# A minibinder interface with an archaeal gas vesicle protein

The starting design was a 65-residue, three-helix minibinder lying across a hydrophobic helix of its target, a gas vesicle protein from a Nitrososphaerota archaeon. All structures and binding changes described here came from computational predictions, not measurements.

Target sequence: MSSDSRHKSKFDGRIGLLKIFAGIINPSEKGEIPLTLNVHGTIVSGLMIGMKPYYEEIRKIFVDATKSSSRKHASVAKEEFKMVFDKIEEPPNSKELVEGEYEFNHIFMRNTKIYNGTQVIPSTGTTYWIGKIESIDGFFLGMIHPLES

Starting binder: SPSPEEEAAELVELLRKLAAKMKNERVKKYLEQAAEFIEENGSNISGFPQSSLERVIDEYEEKNQ

Structure prediction before any mutation:
């Protein structure tokens, strides 16, 4: 394989297989890949899922929080969720993002745990995660932790 | 166990099958480009999660009923 051809493919290079996964999974509502990523020394392990189911779950959490007028003290769960998703950008409704740069350049995950040195985040349960494929240093198939306890 | 060439050929076949089921032209084109890349270069592809791709194909078969 040579990158000196007249046209370099987006699927070439160290993360090309992840971009193939994105093409398969990200448009899907039911597709899943168990996946473990190395992101600059942080290990992110979980289930890769599609973009729509990812954002549907995010919306449910925000909708539940706004409906809690009769449950004004649900802020603890909201804070934990916000800590995990404080870098979540708006859903890809903008013309630029929908035209394929955002969807096919990101990995969306559920049932995720993050390992940084001796830390495991969250310490109990799992979280949602989103990241840019370009930022991933390496990966392997499979989850470090079981999907169910 | 299949050779790298056999894995690549099967992945190309599955990607093209999935692309054929896509109504979204941008996604279809993306998957066709992936299949073409693997067909040209795929002897170095290994460890592809075939069952996950088959699950997605089944999803689109159901949607297209």
């Amino acid at each position: 394989m040579s990158s000196d051809s007249r046209h370099k493919s987006k699927f070439d290079g160290r993360i090309g297989l992840l971009k193939i996964f994105a093409g398969i999974i990200n448009p899907s509502e039911k597709g899943e890949i168990p996946l473990t990523l190395n992101v600059h020394g942080t290990i992110v392990s979980g289930l890769m899922i599609g973009m729509k189911p990812y954002y549907e779950e995010i919306r449910k959490i925000f909708v539940d929080a706004t409906k809690s007028s009769s449950r004004k003290h649900a802020s603890v769960a909201k804070e934990e969720f916000k800590m995990v998703f404080d870098k979540i950008e708006e859903p890809p409704n903008s013309k630029e993002l929908v035209e394929g740069e955002y969807e096919f350049n990101h990995i969306f995950m559920r049932n995720t745990k993050i390992y940084n040195g001796t830390q495991v985040i969250p310490s109990t349960g799992t979280t949602y995660w989103i990241g840019k494929i370009e930022s991933i240093d390496g990966f392997f198939l499979g989850m470090i932790h079981p999907l169910e306890s | 166990s299949p050779s790298p060439e056999e894995e690549a050929a099967e992945l190309v076949e599955l990607l093209r099958k999935l692309a054929a089921k896509m109504k979204n032209e941008r996604v279809k084109k993306y998957l066709e480009q992936a299949a073409e890349f693997i067909e040209e270069n795929g002897s170095n592809i290994s460890g592809f999660p075939q069952s996950s791709l088959e699950r997605v194909i089944d999803e689109y078969e159901e949607k297209n009923q």

Binder Leu15, Leu18, Leu31, Ile38, Leu53 and Val56 gathered around target Ile20 and Ile24. On one side, the binder's second helix reached the target loop around Phe11; on the other, its third helix followed the loop from Pro27 to Glu32. Each mutant carried swaps in the binder and was compared with the parent sequence, the best design up to that point.

## The binder's helical faces

Looking at V56S, the predicted binding verdict was strongly unfavorable. Val56 had rested against target Ile24 and Ser28, and the mutant could not be placed reliably. Small, polar serine probably failed to reproduce valine's fit.

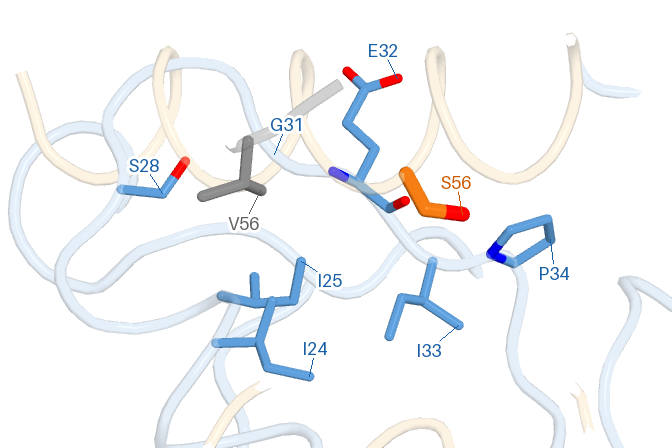
V56S overlaid on the parent's pose near target Ile24 and Ser28, with the old side chain gray, the new one orange and target residues blue. Only one of the repeated predictions is pictured each time, with dashes for its possible hydrogen bonds; the text counts only contacts that most of the models share.

The call for L15V/E59R was that modelled binding fell sharply. Leu15 had touched target Ile20 and Ile24, while Glu59 hydrogen-bonded to target Ser28 and the backbone of Glu29 and Lys30. No dependable pose emerged. Arginine removed a like-charge pairing with Glu29, but unlike glutamate it is a poor hydrogen-bond acceptor. Either swap could have been responsible.

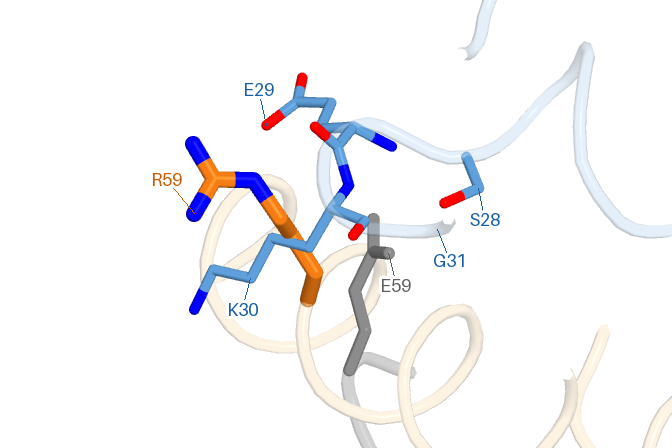
E59R overlaid on the parent's pose beside target Ser28, Glu29 and Lys30.

For L18V/Y30V, predicted binding was far lower. Leu18 had met target Ile24. Tyr30 had lain among target Lys10, Phe11, Lys19, Gly23 and Phe104, hydrogen-bonding to the Lys19 backbone. The mutant's placement was uncertain, plausibly because the shorter valines left gaps.

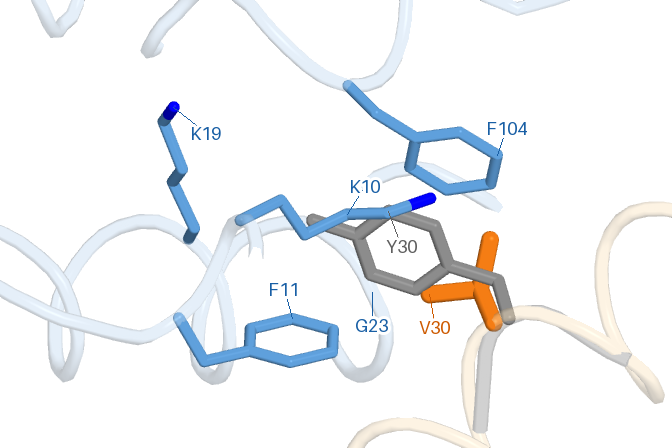
Y30V overlaid on the parent's pose among target Phe11, Lys19 and Phe104.

The modelled grip of Y30K loosened greatly, leaving no trustworthy pose. This single swap isolated Tyr30. Lysine has reach but no flat ring, and would bring positive charge near target Lys10 and Lys19.

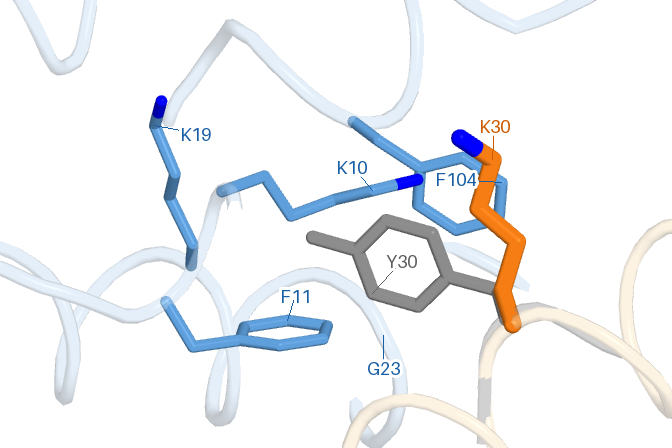
Y30K overlaid on the parent's pose near target Lys10, Phe11 and Lys19.

What V27L/R55F did to predicted binding was reduce it severely. Val27 had touched target Pro27, and Arg55 had formed a salt bridge with target Glu32. With no reliable complex to inspect, the two effects could not be separated.

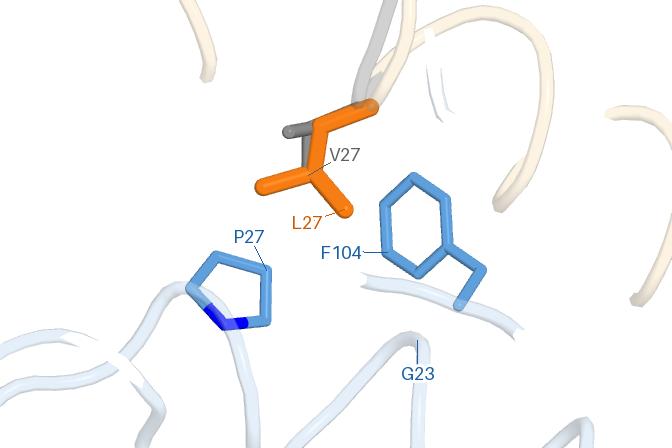
V27L overlaid on the parent's pose near target Gly23, Pro27 and Phe104.

## The linking loop and the flanks

Looking at S46K/F48Y, the computed verdict was heavily unfavorable. These loop residues had only grazed target Leu17 and Phe21, respectively. Such faint contacts did not explain why the mutant lacked a credible pose.

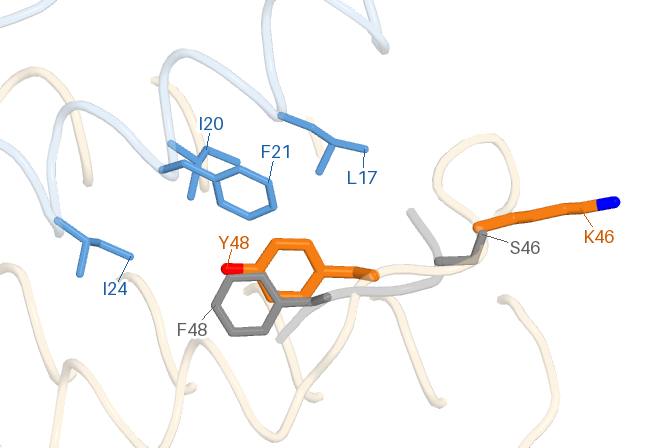
S46K/F48Y near target Leu17, Ile20 and Phe21.

The call for R26F/Y30R was a steep drop in predicted binding. Arg26 had touched target Gly100 and paired with Glu103, and the mutant found no settled position. Arginine at position 30 probably shared lysine's drawbacks, although the accompanying swap prevented a clean test.

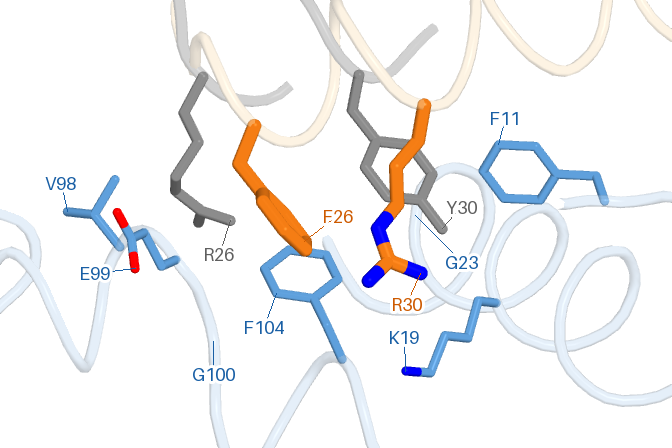
R26F/Y30R near target Phe11, Lys19, Glu99 and Phe104.

For R26L, expected binding was much lower, again without a dependable pose. Leucine, like phenylalanine, is nonpolar and probably suited this acidic target loop less well than a long, positively charged side chain.

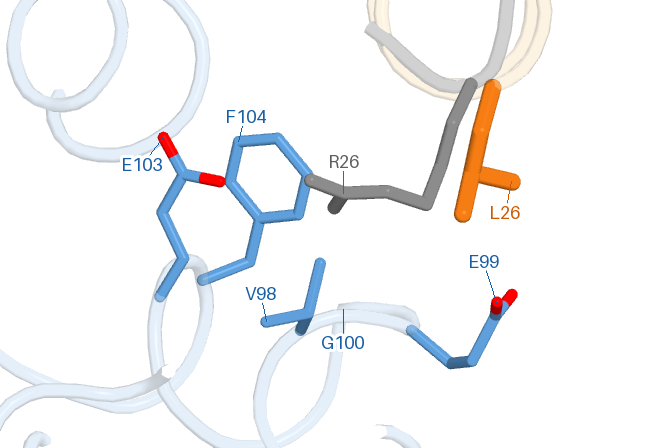
R26L overlaid on the parent's pose beside target Glu99, Gly100 and Glu103.

The predicted grip of S52Y slackened drastically. Ser52 had hydrogen-bonded to the backbone of target Glu32, and the mutant could not be positioned with confidence. Tyrosine also carries a hydroxyl, but at the end of a ring that was probably too bulky here.

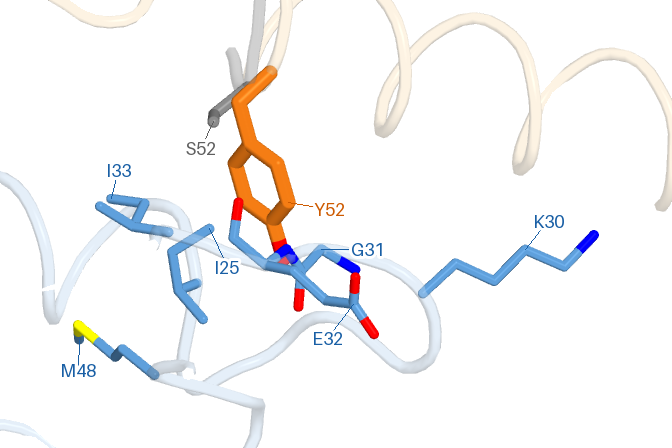
S52Y overlaid on the parent's pose near target Gly31, Glu32 and Ile33.

What A34V/G47A did to modelled binding was cut it sharply. Ala34 had sat against target Phe11, and Gly47 had just brushed target Leu141. No clear pose survived. Valine may have crowded the ring, or alanine may have restricted the binder's loop.

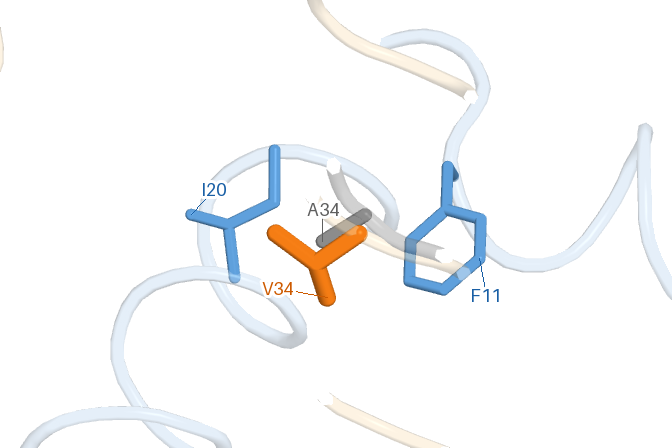
A34V near target Phe11 and Ile20.

## Around the target's central isoleucines

Looking at V56I/N64D, the predicted verdict was strongly unfavorable, and the complex was ill-defined. Asn64 had made no lasting target contact, so suspicion fell on isoleucine's extra bulk beside target Ile24, though the new negative charge could also have mattered.

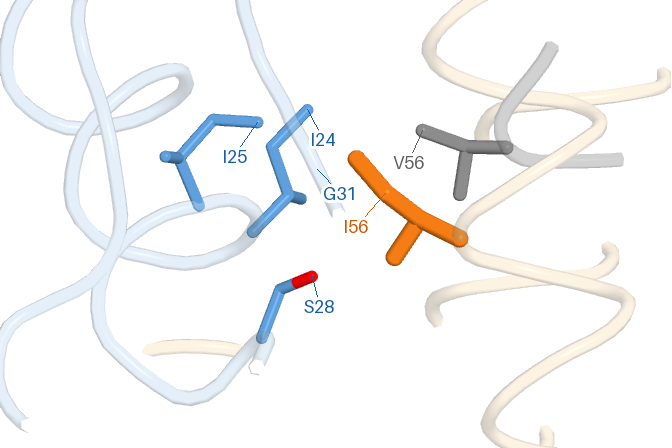
V56I near target Ile24, Ile25 and Ser28.

The call for L15E/L18H was that computed binding went far down. Both leucines had covered target Ile24, with Leu15 also reaching Ile20. The mutant had no reliable placement, consistent with the cost of burying polar groups against hydrocarbon.

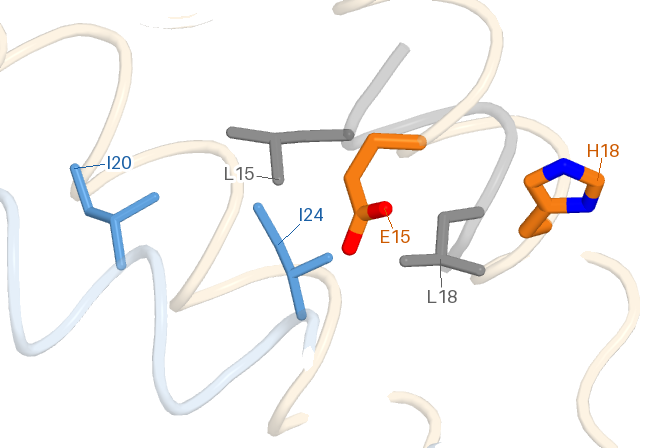
L15E/L18H overlaid on the parent's pose at target Ile20 and Ile24.

For L31Y, predicted binding was far lower. Leu31 had contacted target Gly23 and Ile24; tyrosine kept Gly23 and hydrogen-bonded to its backbone, but lost Ile24. Binder Ile45 picked up target Leu17, while binder Leu18, Val27 and Phe37 lost touch with target Ile24, Pro27 and Ser9, respectively. The new hydrogen bond apparently could not repay the disturbed packing.

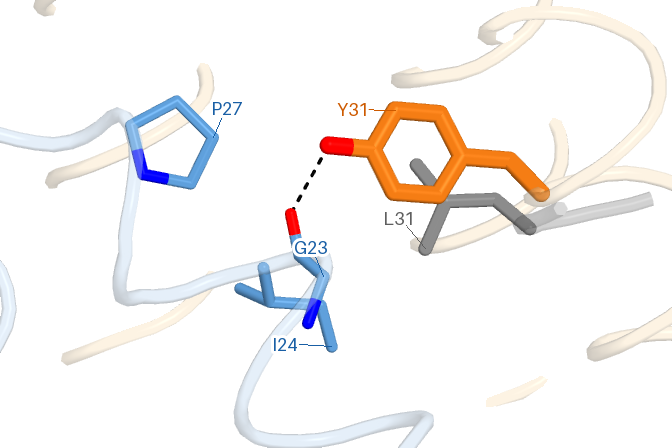
L31Y beside target Gly23, Ile24 and Pro27.

The modelled grip of V56L weakened greatly, and no convincing pose remained. Leucine preserved hydrophobicity but changed size and branching. Together with the serine and isoleucine mutants, this suggested that the space beside target Ile24 and Ser28 closely matched valine's shape.

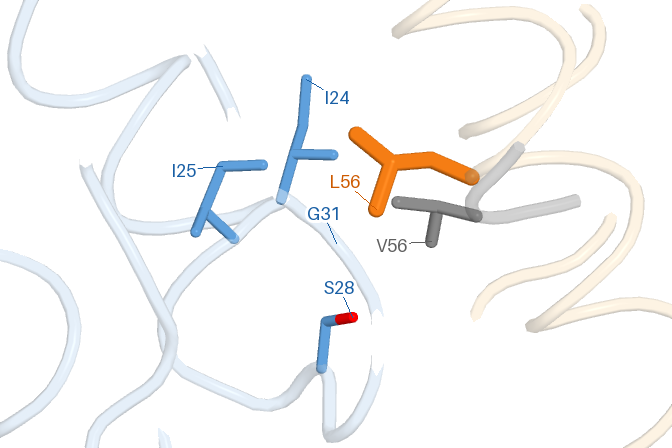
V56L near target Ile24, Ser28 and Gly31.

## The polar rim

What F37Y/Y60Q did to predicted binding was improve it. Tyr37 kept phenylalanine's contacts with target Ser9, Phe11 and Asp12, and added hydrogen bonds to Asp12 and the Phe11 backbone. Gln60 gave up Tyr60's hydrogen bond to the target Pro27 backbone. Elsewhere, binder Ile45 met target Leu17, and binder Glu62 lost its salt bridge with target Lys30. Adding a hydroxyl to an already seated ring was the likelier benefit, but neither swap was tested alone. This mutant became the parent sequence.

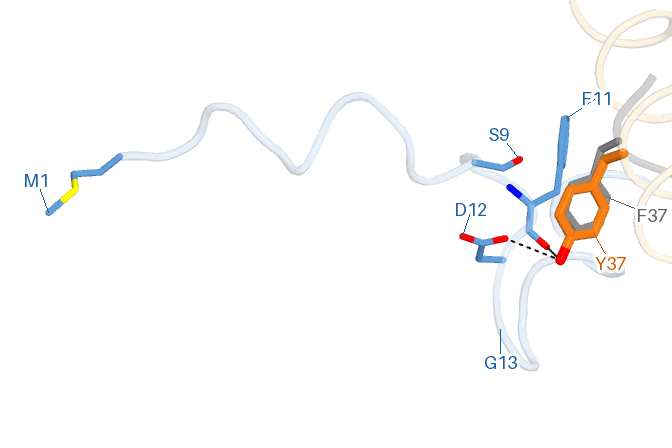
F37Y against target Ser9, Phe11 and Asp12.

Looking at K63N, the modelled binding verdict was strongly unfavorable. Lys63 had leaned on target Glu29, whereas the shorter, neutral asparagine made no lasting contact. The binder shifted: its Leu15 left target Ile24 and its Tyr30 left target Lys10, although other contacts formed, including a salt bridge from binder Arg26 to target Glu103. The lysine may have helped hold the binder's orientation.

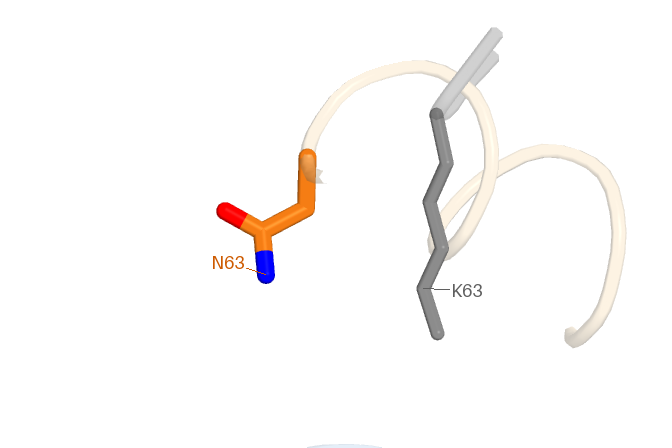
K63N, with the parent binder overlaid on the new pose and no target residue close enough to be drawn.

The call for R55F was that predicted binding went up. In this parent sequence, Arg55 no longer had a steady partner, while phenylalanine lay against target Lys30 and Gly31. Glycine leaves its backbone exposed and lysine has a hydrocarbon stem, both plausible resting places for a ring. Binder Glu59 gained a hydrogen bond to target Ser28 and lost both its packing with Lys30 and its close approach to negative Glu29. The swap was carried forward. Its earlier showing alongside V27L may have reflected that partner or the different background.

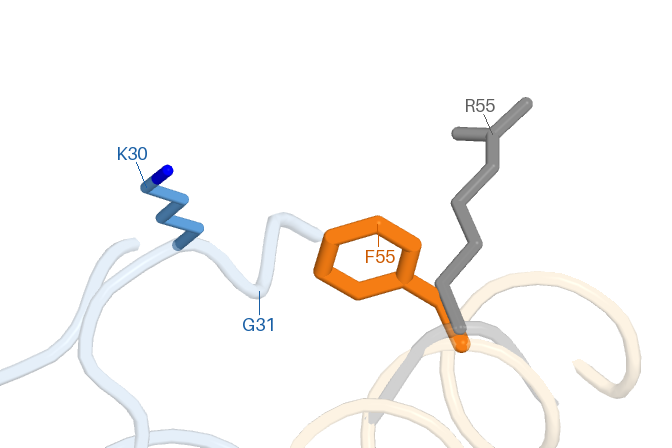
R55F against target Lys30 and Gly31.

For N24A/N44D, expected binding was much lower, with no reliable pose. Neither loop asparagine had held a steady target contact, so the interface offered no explanation.

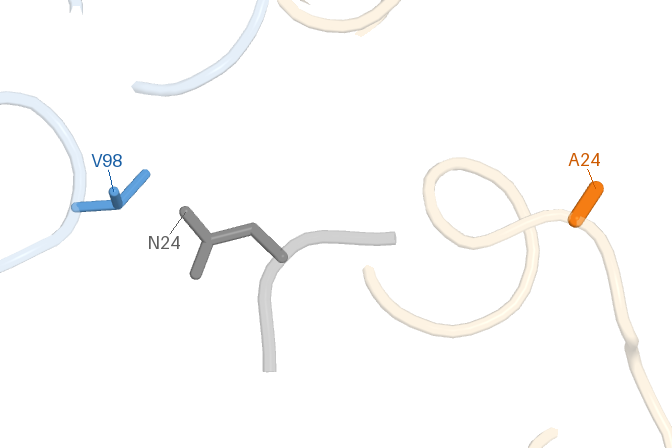
N24A overlaid on the parent's pose near target Val98.

## What the target wanted

The best design overall carried F37Y/R55F/Y60Q. Its interface was modelled with confidence, and it was predicted to bind better than the start.

Final binder: SPSPEEEAAELVELLRKLAAKMKNERVKKYLEQAAEYIEENGSNISGFPQSSLEFVIDEQEEKNQ

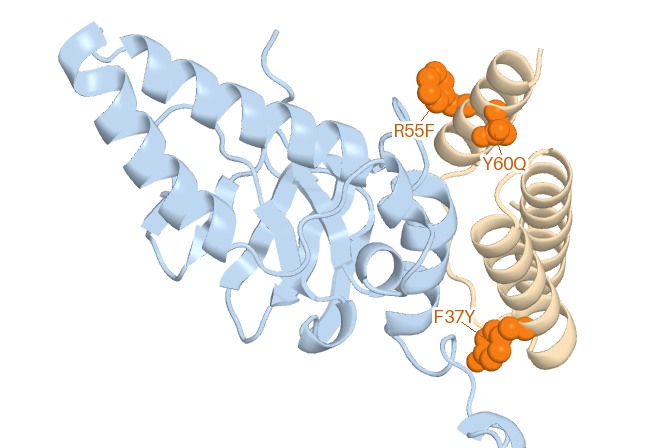
The final complex, with the target pale blue, the binder pale orange and side chains that differ from the start as orange spheres.

The predictions favored a closely fitted hydrophobic centre over target Ile20 and Ile24, built from binder Leu15, Leu18, Leu31, Ile38, Leu53 and Val56. Toward target Phe11, they favored tyrosine at binder position 30, a small residue at 34 and, with its credit shared with Y60Q, tyrosine at 37. Along the target loop from Ser28 to Glu32, the preferred design used Ser52 and Glu59 for hydrogen bonds and Phe55 for surface contact. Long, basic side chains were favored at binder positions 26 and 63, near acidic target loops.

The predictions argued against resizing central side chains or making them polar, putting positive charge at position 30, and adding bulk at 52. Even binder loop residues with little target contact were risky to change. The modelled gains came at the rim, in mutants that left the central side chains unchanged.